Mutations in a nanobody designed against the ribonuclease P protein component

The target was the ribonuclease P protein component from a Chloroflexota bacterium.

Target sequence: MKRRYRLRKRRDFERLYREGQAYVHPLVVLRVAPNDVGHPRIGITVSRAVGKAVHRNKVKRRLREIMRLRLNQLAPGYDYWLIARPPSAAVSYWALDDAVTSLLQRAGLLYPTFTHEDGHEQHEARA

Starting nanobody (the binder, numbered sequentially along the chain): QVQLQESGGGLVQAGGSLRLSCAASGSISGFNNLGWYRQAPGKLRELVAAIIDRGVEAYADSVKGRFTISRDNAKNTVYLQMNSLKAEDTAVYYCNATSYRGGGRYAYWGQGTQVTVSS

Co-folded model of the target and the binder:
């Protein structure tokens, strides 16, 4: 992910904590707030409560990749902060991706992909 | 195609218990994820409890310690045991099953069952 799309400054995370809208999933929390730079900026936190460093680094890499693949579908002008929760280290990439997609949809900040609503089956357009 | 049917909803007194069942028309042992979601009027659907990747149990913070997800592969049924029910648990509850096949993600939903918690 290009540096311009990374949220890195402590002050920006503090603003998201105080002022951001939070959306909670058992695997991941999303905090979002408008920004003044006009494009998405993504921050990822994986606390020590998730597990050992190797597991935390794997979760962080996966969440970064999930957001990188969605950059063109994210509403511009927002900061996005993903906070991994302890169960996230024990699940597959696809389960993390489902969680993140759910949070972005609840926030209204994901541009629609083609999704067929069959009462029994859904297909994602692509990853 | 697998069809999912929820049952066990209804009106229950606050502090009471209810057990939801989700019967599948086919095997549930092949699904990657099995879960319960809920939607209250005017709110978005939210995850309540899930068995993720065939074994990792996850719960919404609001239900931890009160709700338990389980499954019976022989009966192709997923359960949600709901204890110490509160008015805020009032919602339509949906069963969901997800599989990953051939590079695709397939999700199956039931039609939902109403749970109403009265004071």
């Amino acid at each position: 992910m290009k540096r311009r799309y990374r949220l890195r400054k402590r002050r920006d995370f503090e603003r998201l904590y105080r002022e951001g809208q939070a959306y909670v999933h058992p695997l991941v929390v999303l905090r979002v707030a408008p920004n003044d730079v006009g494009h998405p900026r993504i921050g990822i936190t994986v606390s020590r409560a998730v597990g050992k460093a190797v597991h935390r680094n794997k979760v962080k890499r996966r969440l970064r990749e999930i957001m990188r693949l969605r950059l063109n579908q994210l509403a511009p002008g927002y900061d996005y902060w993903l906070i991994a929760r302890p169960p996230s280290a024990a699940v597959s990439y696809w389960a993390l991706d489902d969680a993140v997609t759910s949070l972005l949809q609840r926030a209204g900040l994901l541009y629609p992909t083609f999704t067929h609503e069959d009462g029994h089956e859904q297909h994602e357009a692509r990853a | 195609q697998v069809q999912l049917q929820e049952s066990g909803g209804g009106l229950v007194q606050a502090g009471g218990s209810l057990r939801l069942s989700c019967a599948a028309s086919g095997s549930i042992s092949g699904f990657n994820n099995l879960g319960w979601y809920r939607q209250a009027p005017g709110k978005l659907r939210e995850l309540v409890a899930a068995i993720i990747d065939r074994g990792v149990e996850a719960y919404a913070d609001s239900v931890k310690g009160r709700f338990t997800i389980s499954r019976d592969n022989a009966k192709n049924t997923v359960y949600l045991q709901m204890n110490s029910l509160k008015a805020e648990d009032t919602a339509v509850y949906y069963c969901n099953a997800t599989s990953y096949r051939g590079g695709g993600r397939y999700a199956y939903w039931g039609q939902g069952t109403q749970v109403t918690v009265s004071s």

All structures and binding effects were computational predictions, and none was measured experimentally.

With I52V/D53N/Y108F in the binder, affinity was predicted to fall sharply below that of the starting design, the initial running best. In CDR2, I52 had packed against target L27 and V91, and D53 had hydrogen-bonded to target S92, including its backbone. Y108 in CDR3 had no stable contact. The variant could not be placed reliably on the target, possibly because valine shortened a hydrophobic contact or asparagine removed a charged hydrogen-bond acceptor.

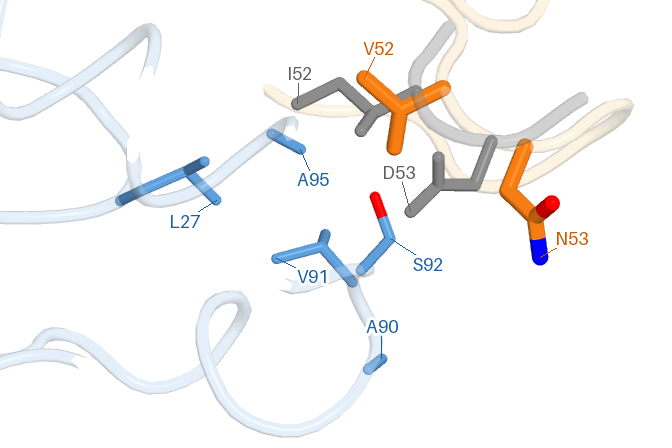
D53N and I52V overlaid on the earlier pose near target L27, V91 and S92, with old side chains gray, new ones orange and target residues blue. Throughout, dashed lines are the polar contacts of just the one model drawn; the text goes by what most predictions agree on, which may be fewer bonds.

The modeled complex suggested that R54G/E57P/R101P greatly loosened binding relative to the running best. None of these binder residues (R54 and E57 in CDR2, R101 in CDR3) had held a steady contact, so lost contacts did not explain the uncertain pose. Glycine frees the backbone and proline restricts it, and either might have altered a loop's shape.

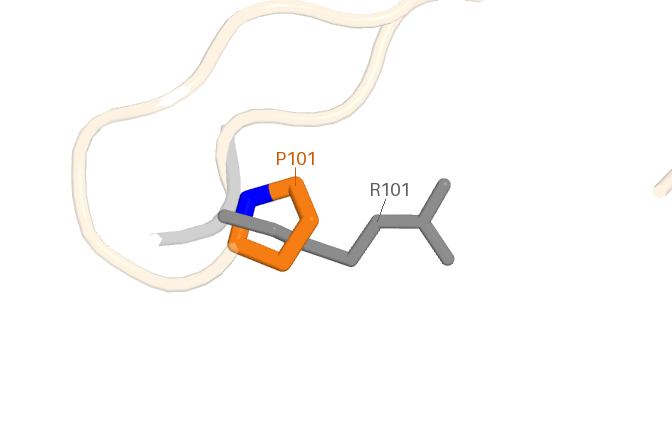
R101P overlaid on the earlier pose, with no target residue close enough to draw.

Upon Y108F alone, the complex was predicted to form about as readily as before. Neither ring at this CDR3 position engaged the target consistently, so the hydroxyl appeared dispensable. This pointed to the CDR2 mutations as the likelier cause of the first variant's decline. The starting design remained the running best.

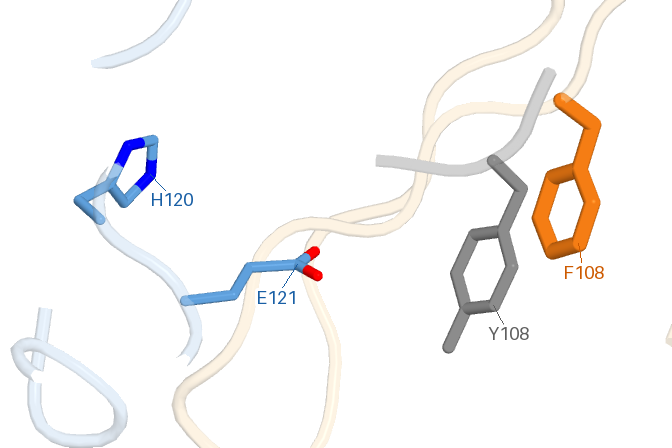
Y108F near target H120 and E121.

For a binder carrying I52V/Y106D, predicted affinity dropped steeply. I52 had rested on target L27 and V91, and Y106 in CDR3 on target H123. No dependable pose emerged once the former was shortened and the latter exchanged for a small acid, and the two effects could not be separated.

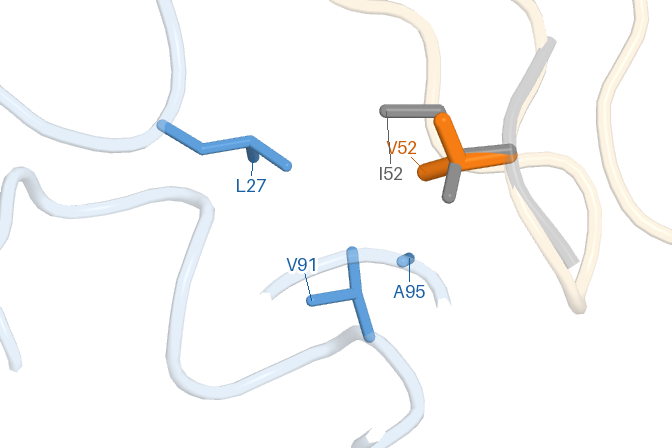
I52V near target L27, V91 and A95.

Modeling indicated that D53W weakened binding substantially. The binder's aspartate had hydrogen-bonded to S92 in a target loop, and with tryptophan the binder found no well-defined position. A bulky indole cannot accept hydrogen bonds as a carboxylate does, and it may also have crowded the loop.

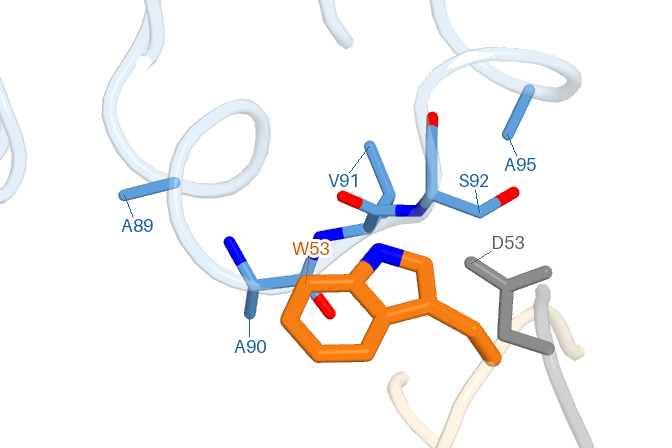
D53W overlaid on the earlier pose near target A90, V91 and S92.

Upon R105L, the modeled complex formed far less readily. R105 in CDR3 had packed against D98 on a target helix and formed a salt bridge with it. Leucine retained some aliphatic bulk but lacked the reach and positive charge, which probably explained why the pose became uncertain.

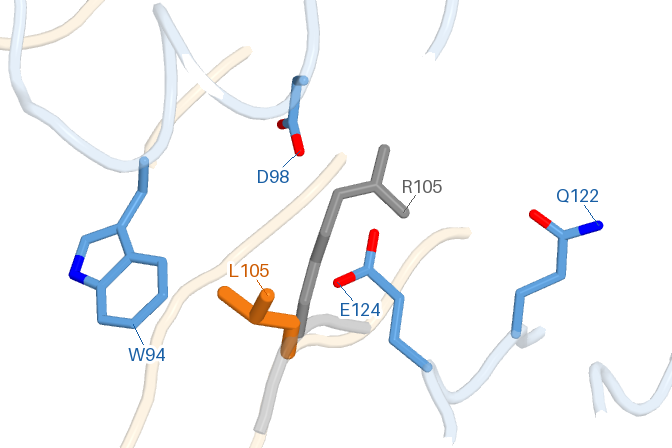
R105L overlaid on the earlier pose near target W94, D98 and E124.

With I52M, affinity was expected to fall markedly. Methionine is hydrophobic like the isoleucine that had contacted target L27 and V91, yet no reliable binding arrangement was found. The patch therefore seemed to require a particular shape, which the longer, more flexible, unbranched side chain did not supply.

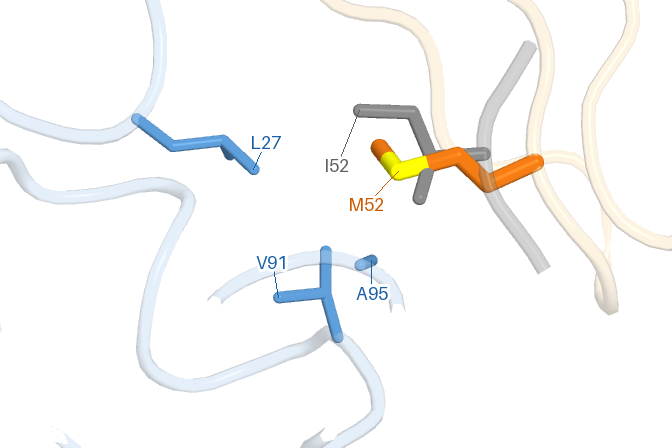
I52M overlaid on the earlier pose near target L27, V91 and A95.

The modeled complex suggested that Y106I left binding essentially unchanged. The binder's tyrosine had packed against target H123, whereas isoleucine only grazed target E121 in a shifted pose. The aromatic contact apparently contributed little, and the starting design was kept.

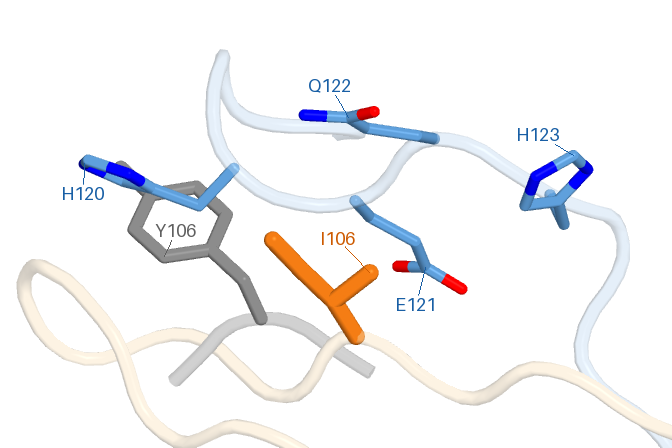
Y106I near target H120, E121 and H123.

Upon Y59W/Y100F/Y108E, complex formation was predicted to be much less favorable. Binder Y59 in CDR2 had only brushed target P26, and Y108 had no lasting contact, but Y100 in CDR3 had packed against target W94 and hydrogen-bonded to target D98. Loss of its hydroxyl was a plausible reason for the unresolved pose, although the added bulk at 59 or charge at 108 could have contributed.

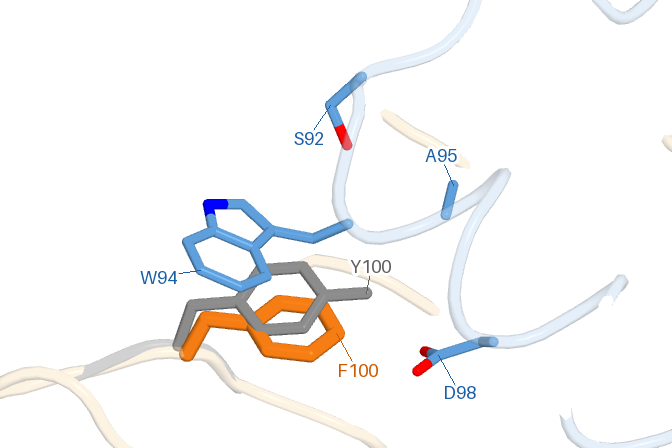
Y100F overlaid on the earlier pose near target W94, A95 and D98.

When the binder carried I52L/Y100A/A107V, its computed affinity fell a long way. Leucine moved the branch point of the side chain facing target L27 and V91, and alanine removed the ring and hydroxyl that had met target W94 and D98. A107 in CDR3 had made no regular contact. The variant had no credible pose, and disruption of either contact site could have accounted for this.

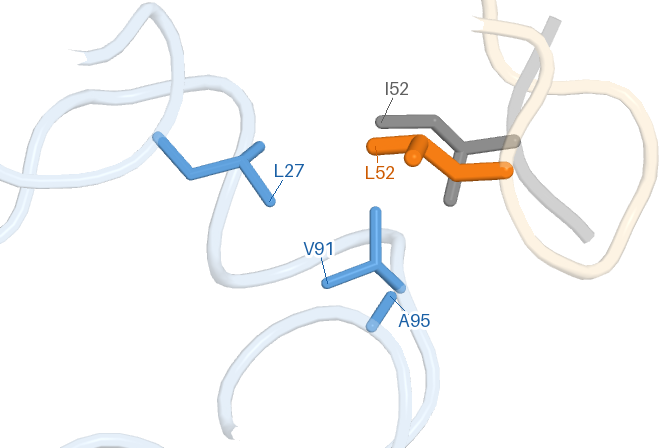
I52L near target L27, V91 and A95.

The model suggested that A58V tightened binding relative to the running best. Alanine at this CDR2 position had packed against target P26 only. Valine kept that contact and also reached target P87 as the pose shifted, so its extra methyl groups probably filled nonpolar space beside the proline rings. This variant became the running best.

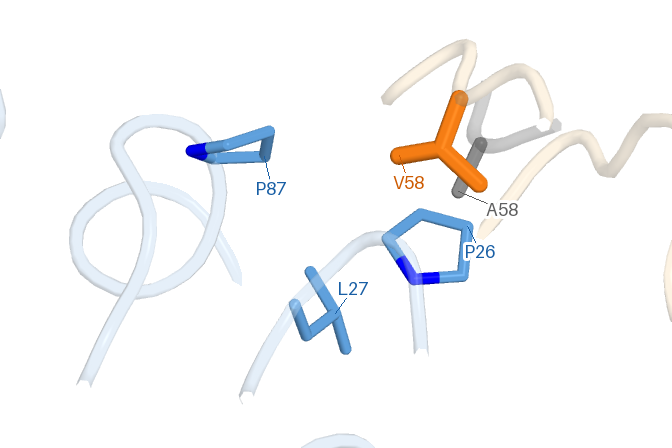
A58V near target P26, L27 and P87.

Upon N33H/I52Y/R105N, the complex was predicted to form much less readily than with the running best. Binder N33 in CDR1 had lain at the margin of target D98, I52 had packed against target L27 and V91, and R105 now had salt bridges to both target D98 and E124. The binder could no longer be positioned with confidence, consistent with an oversized ring at 52, loss of the charge at 105, or both.

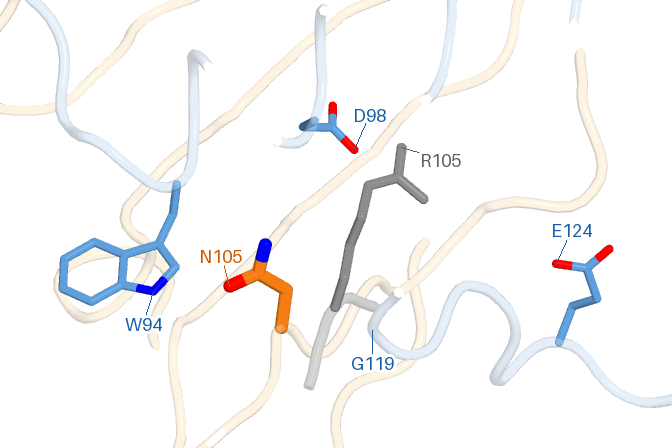
R105N near target W94, D98 and E124.

With D53S/Y59W, a large fall in affinity was predicted. Binder D53 had both packed against and hydrogen-bonded to target S92, while Y59 had skimmed target P26. Serine can form hydrogen bonds but is shorter and uncharged, which may explain the poorly defined pose. A contribution from the tryptophan could not be excluded.

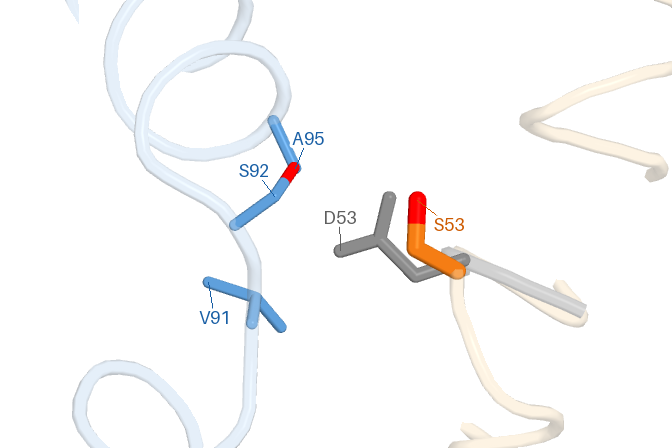
D53S overlaid on the earlier pose near target V91, S92 and A95.

The modeled complex suggested that V56L/G102N/Y106R loosened binding. V56 in CDR2 had packed against target A90 and V91, whereas leucine made only glancing contact with these and target P87. In CDR3, position 102 stayed unengaged, and arginine lost the packing and hydrogen bond that Y106 had made with target H120 in the running best. The pose shifted, and binder V58 lost target P87. Binder R105 gained packing against target W94 and a salt bridge to target D97, but these apparently did not offset the losses.

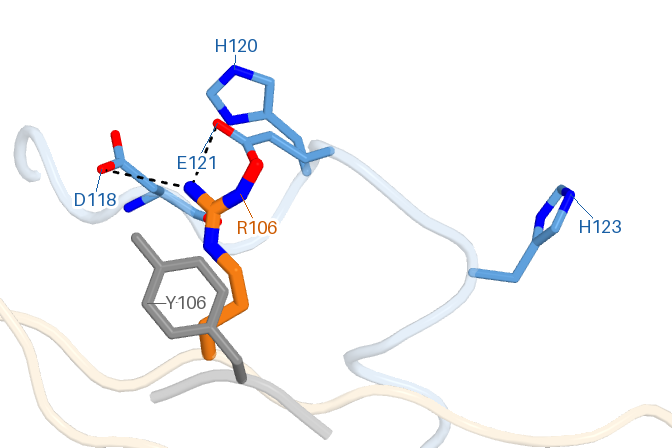
Y106R near target D118, H120, E121 and H123.

Upon I52V/R105Y, the computed complex formed far less readily, and its arrangement was uncertain. Valine again shortened the binder side chain facing target L27 and V91, while neutral tyrosine could not reproduce the salt bridges from R105 to target D98 and E124. Either loss might have been sufficient.

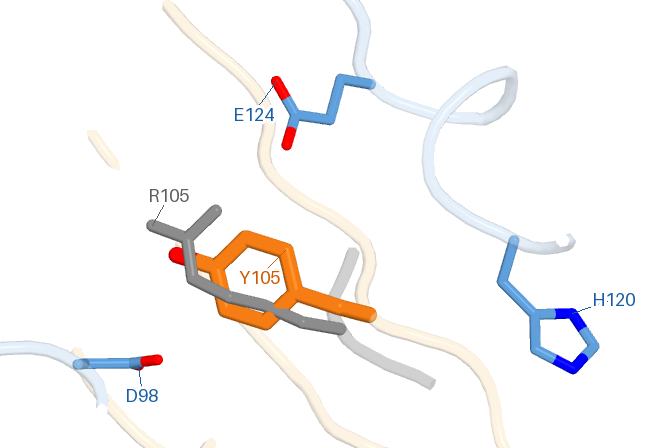
R105Y overlaid on the earlier pose near target D98, H120 and E124.

For a binder carrying Y59F/G104R, predicted affinity rose. Phenylalanine touched target P26 as lightly as tyrosine had, and neither glycine nor arginine at 104 in CDR3 held a stable contact. The pose shifted, but the contacts did not explain the gain, and neither mutation could be credited alone. Both joined A58V in the running best.

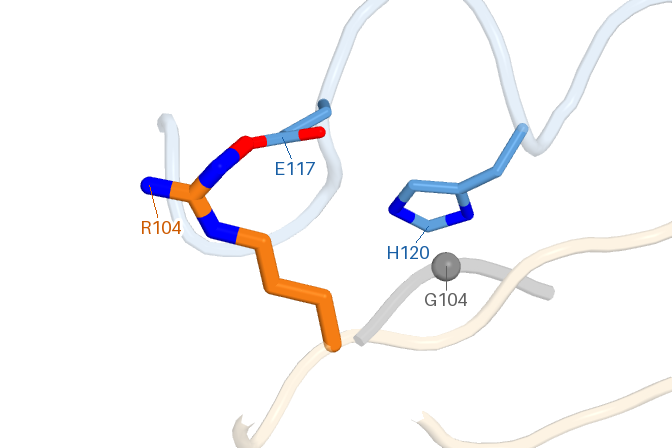
G104R near target E117 and H120.

Modeling suggested that G55R made little difference to binding. This CDR2 position had no persistent target contact before or after, which probably let it accommodate the long side chain. Elsewhere, binder Y100 stopped packing against target D98. The mutation was not retained.

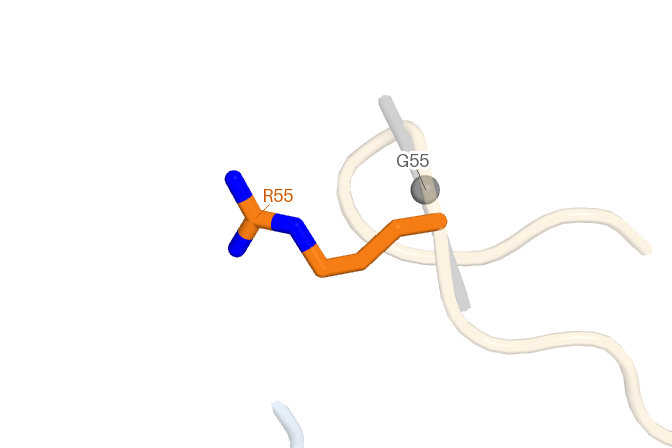
G55R, with no target residue close enough to draw.

Upon N33T/R101P/A107S, the complex was predicted to form more readily. Threonine at binder position 33 gave up a marginal contact with target D98, position 101 remained unengaged, and serine at 107 came lightly against target E124. These small differences did not account for the improvement, though proline may have stiffened CDR3. Its tolerance here suggested that R54G or E57P had caused the earlier decline with R54G/E57P/R101P. All three new mutations were carried forward.

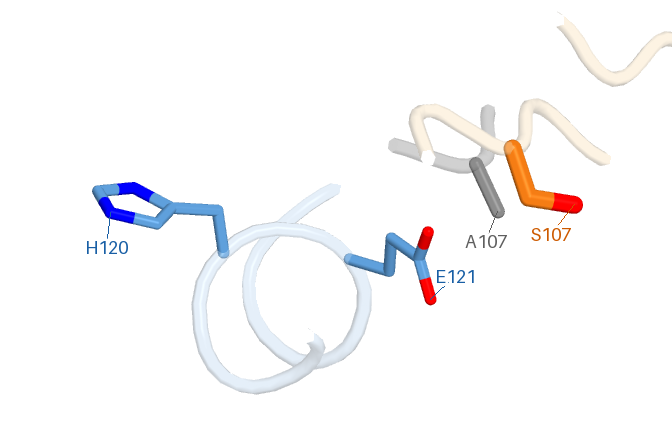
A107S near target H120 and E121.

The best design overall carried N33T/A58V/Y59F/R101P/G104R/A107S. It was predicted to bind far better than the starting design, with a confidently modeled interface.

Final nanobody: QVQLQESGGGLVQAGGSLRLSCAASGSISGFNTLGWYRQAPGKLRELVAAIIDRGVEVFADSVKGRFTISRDNAKNTVYLQMNSLKAEDTAVYYCNATSYPGGRRYSYWGQGTQVTVSS

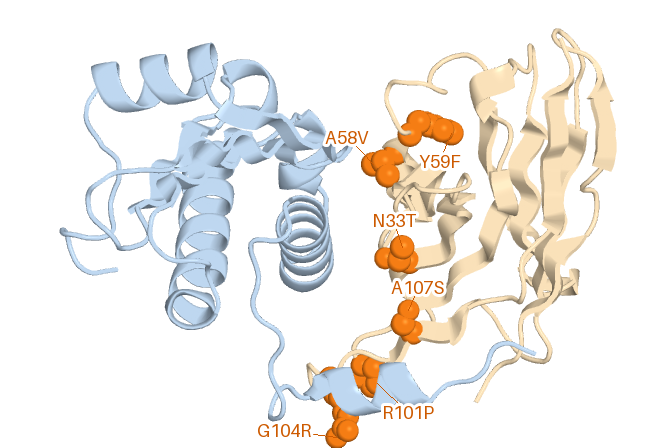
The whole final complex, with the target pale blue, the binder pale orange and side chains that differ from the start as orange spheres.

The predictions favored compact, branched hydrophobic side chains in CDR2: I52 against target V91, V56 against target A90 and V91, and V58 against target P26 and P87. Beside these, they favored aspartate at binder position 53 for hydrogen bonding to target S92. In CDR3, they favored tyrosine at 100, whose ring and hydroxyl suited target W94 and D98, and a long, positively charged side chain at 105 to pair with target D98. Framework contacts persisted but were never varied: binder L44 against target R106, binder L47 against target H25 and P26, and a salt bridge from binder D61 to target R85.

The predictions argued most strongly against replacing binder I52, D53 or R105, since every replacement, even a conservative one, accompanied a large decline, and each position was also tested singly. Changes to binder Y100 and V56 were disfavored too, but only in combination with other mutations. Peripheral binder positions 55, 106 and 108 each tolerated a single substitution without benefit. The clearest gain in predicted binding came from modestly enlarging a nonpolar side chain at 58 while leaving the central contacts intact.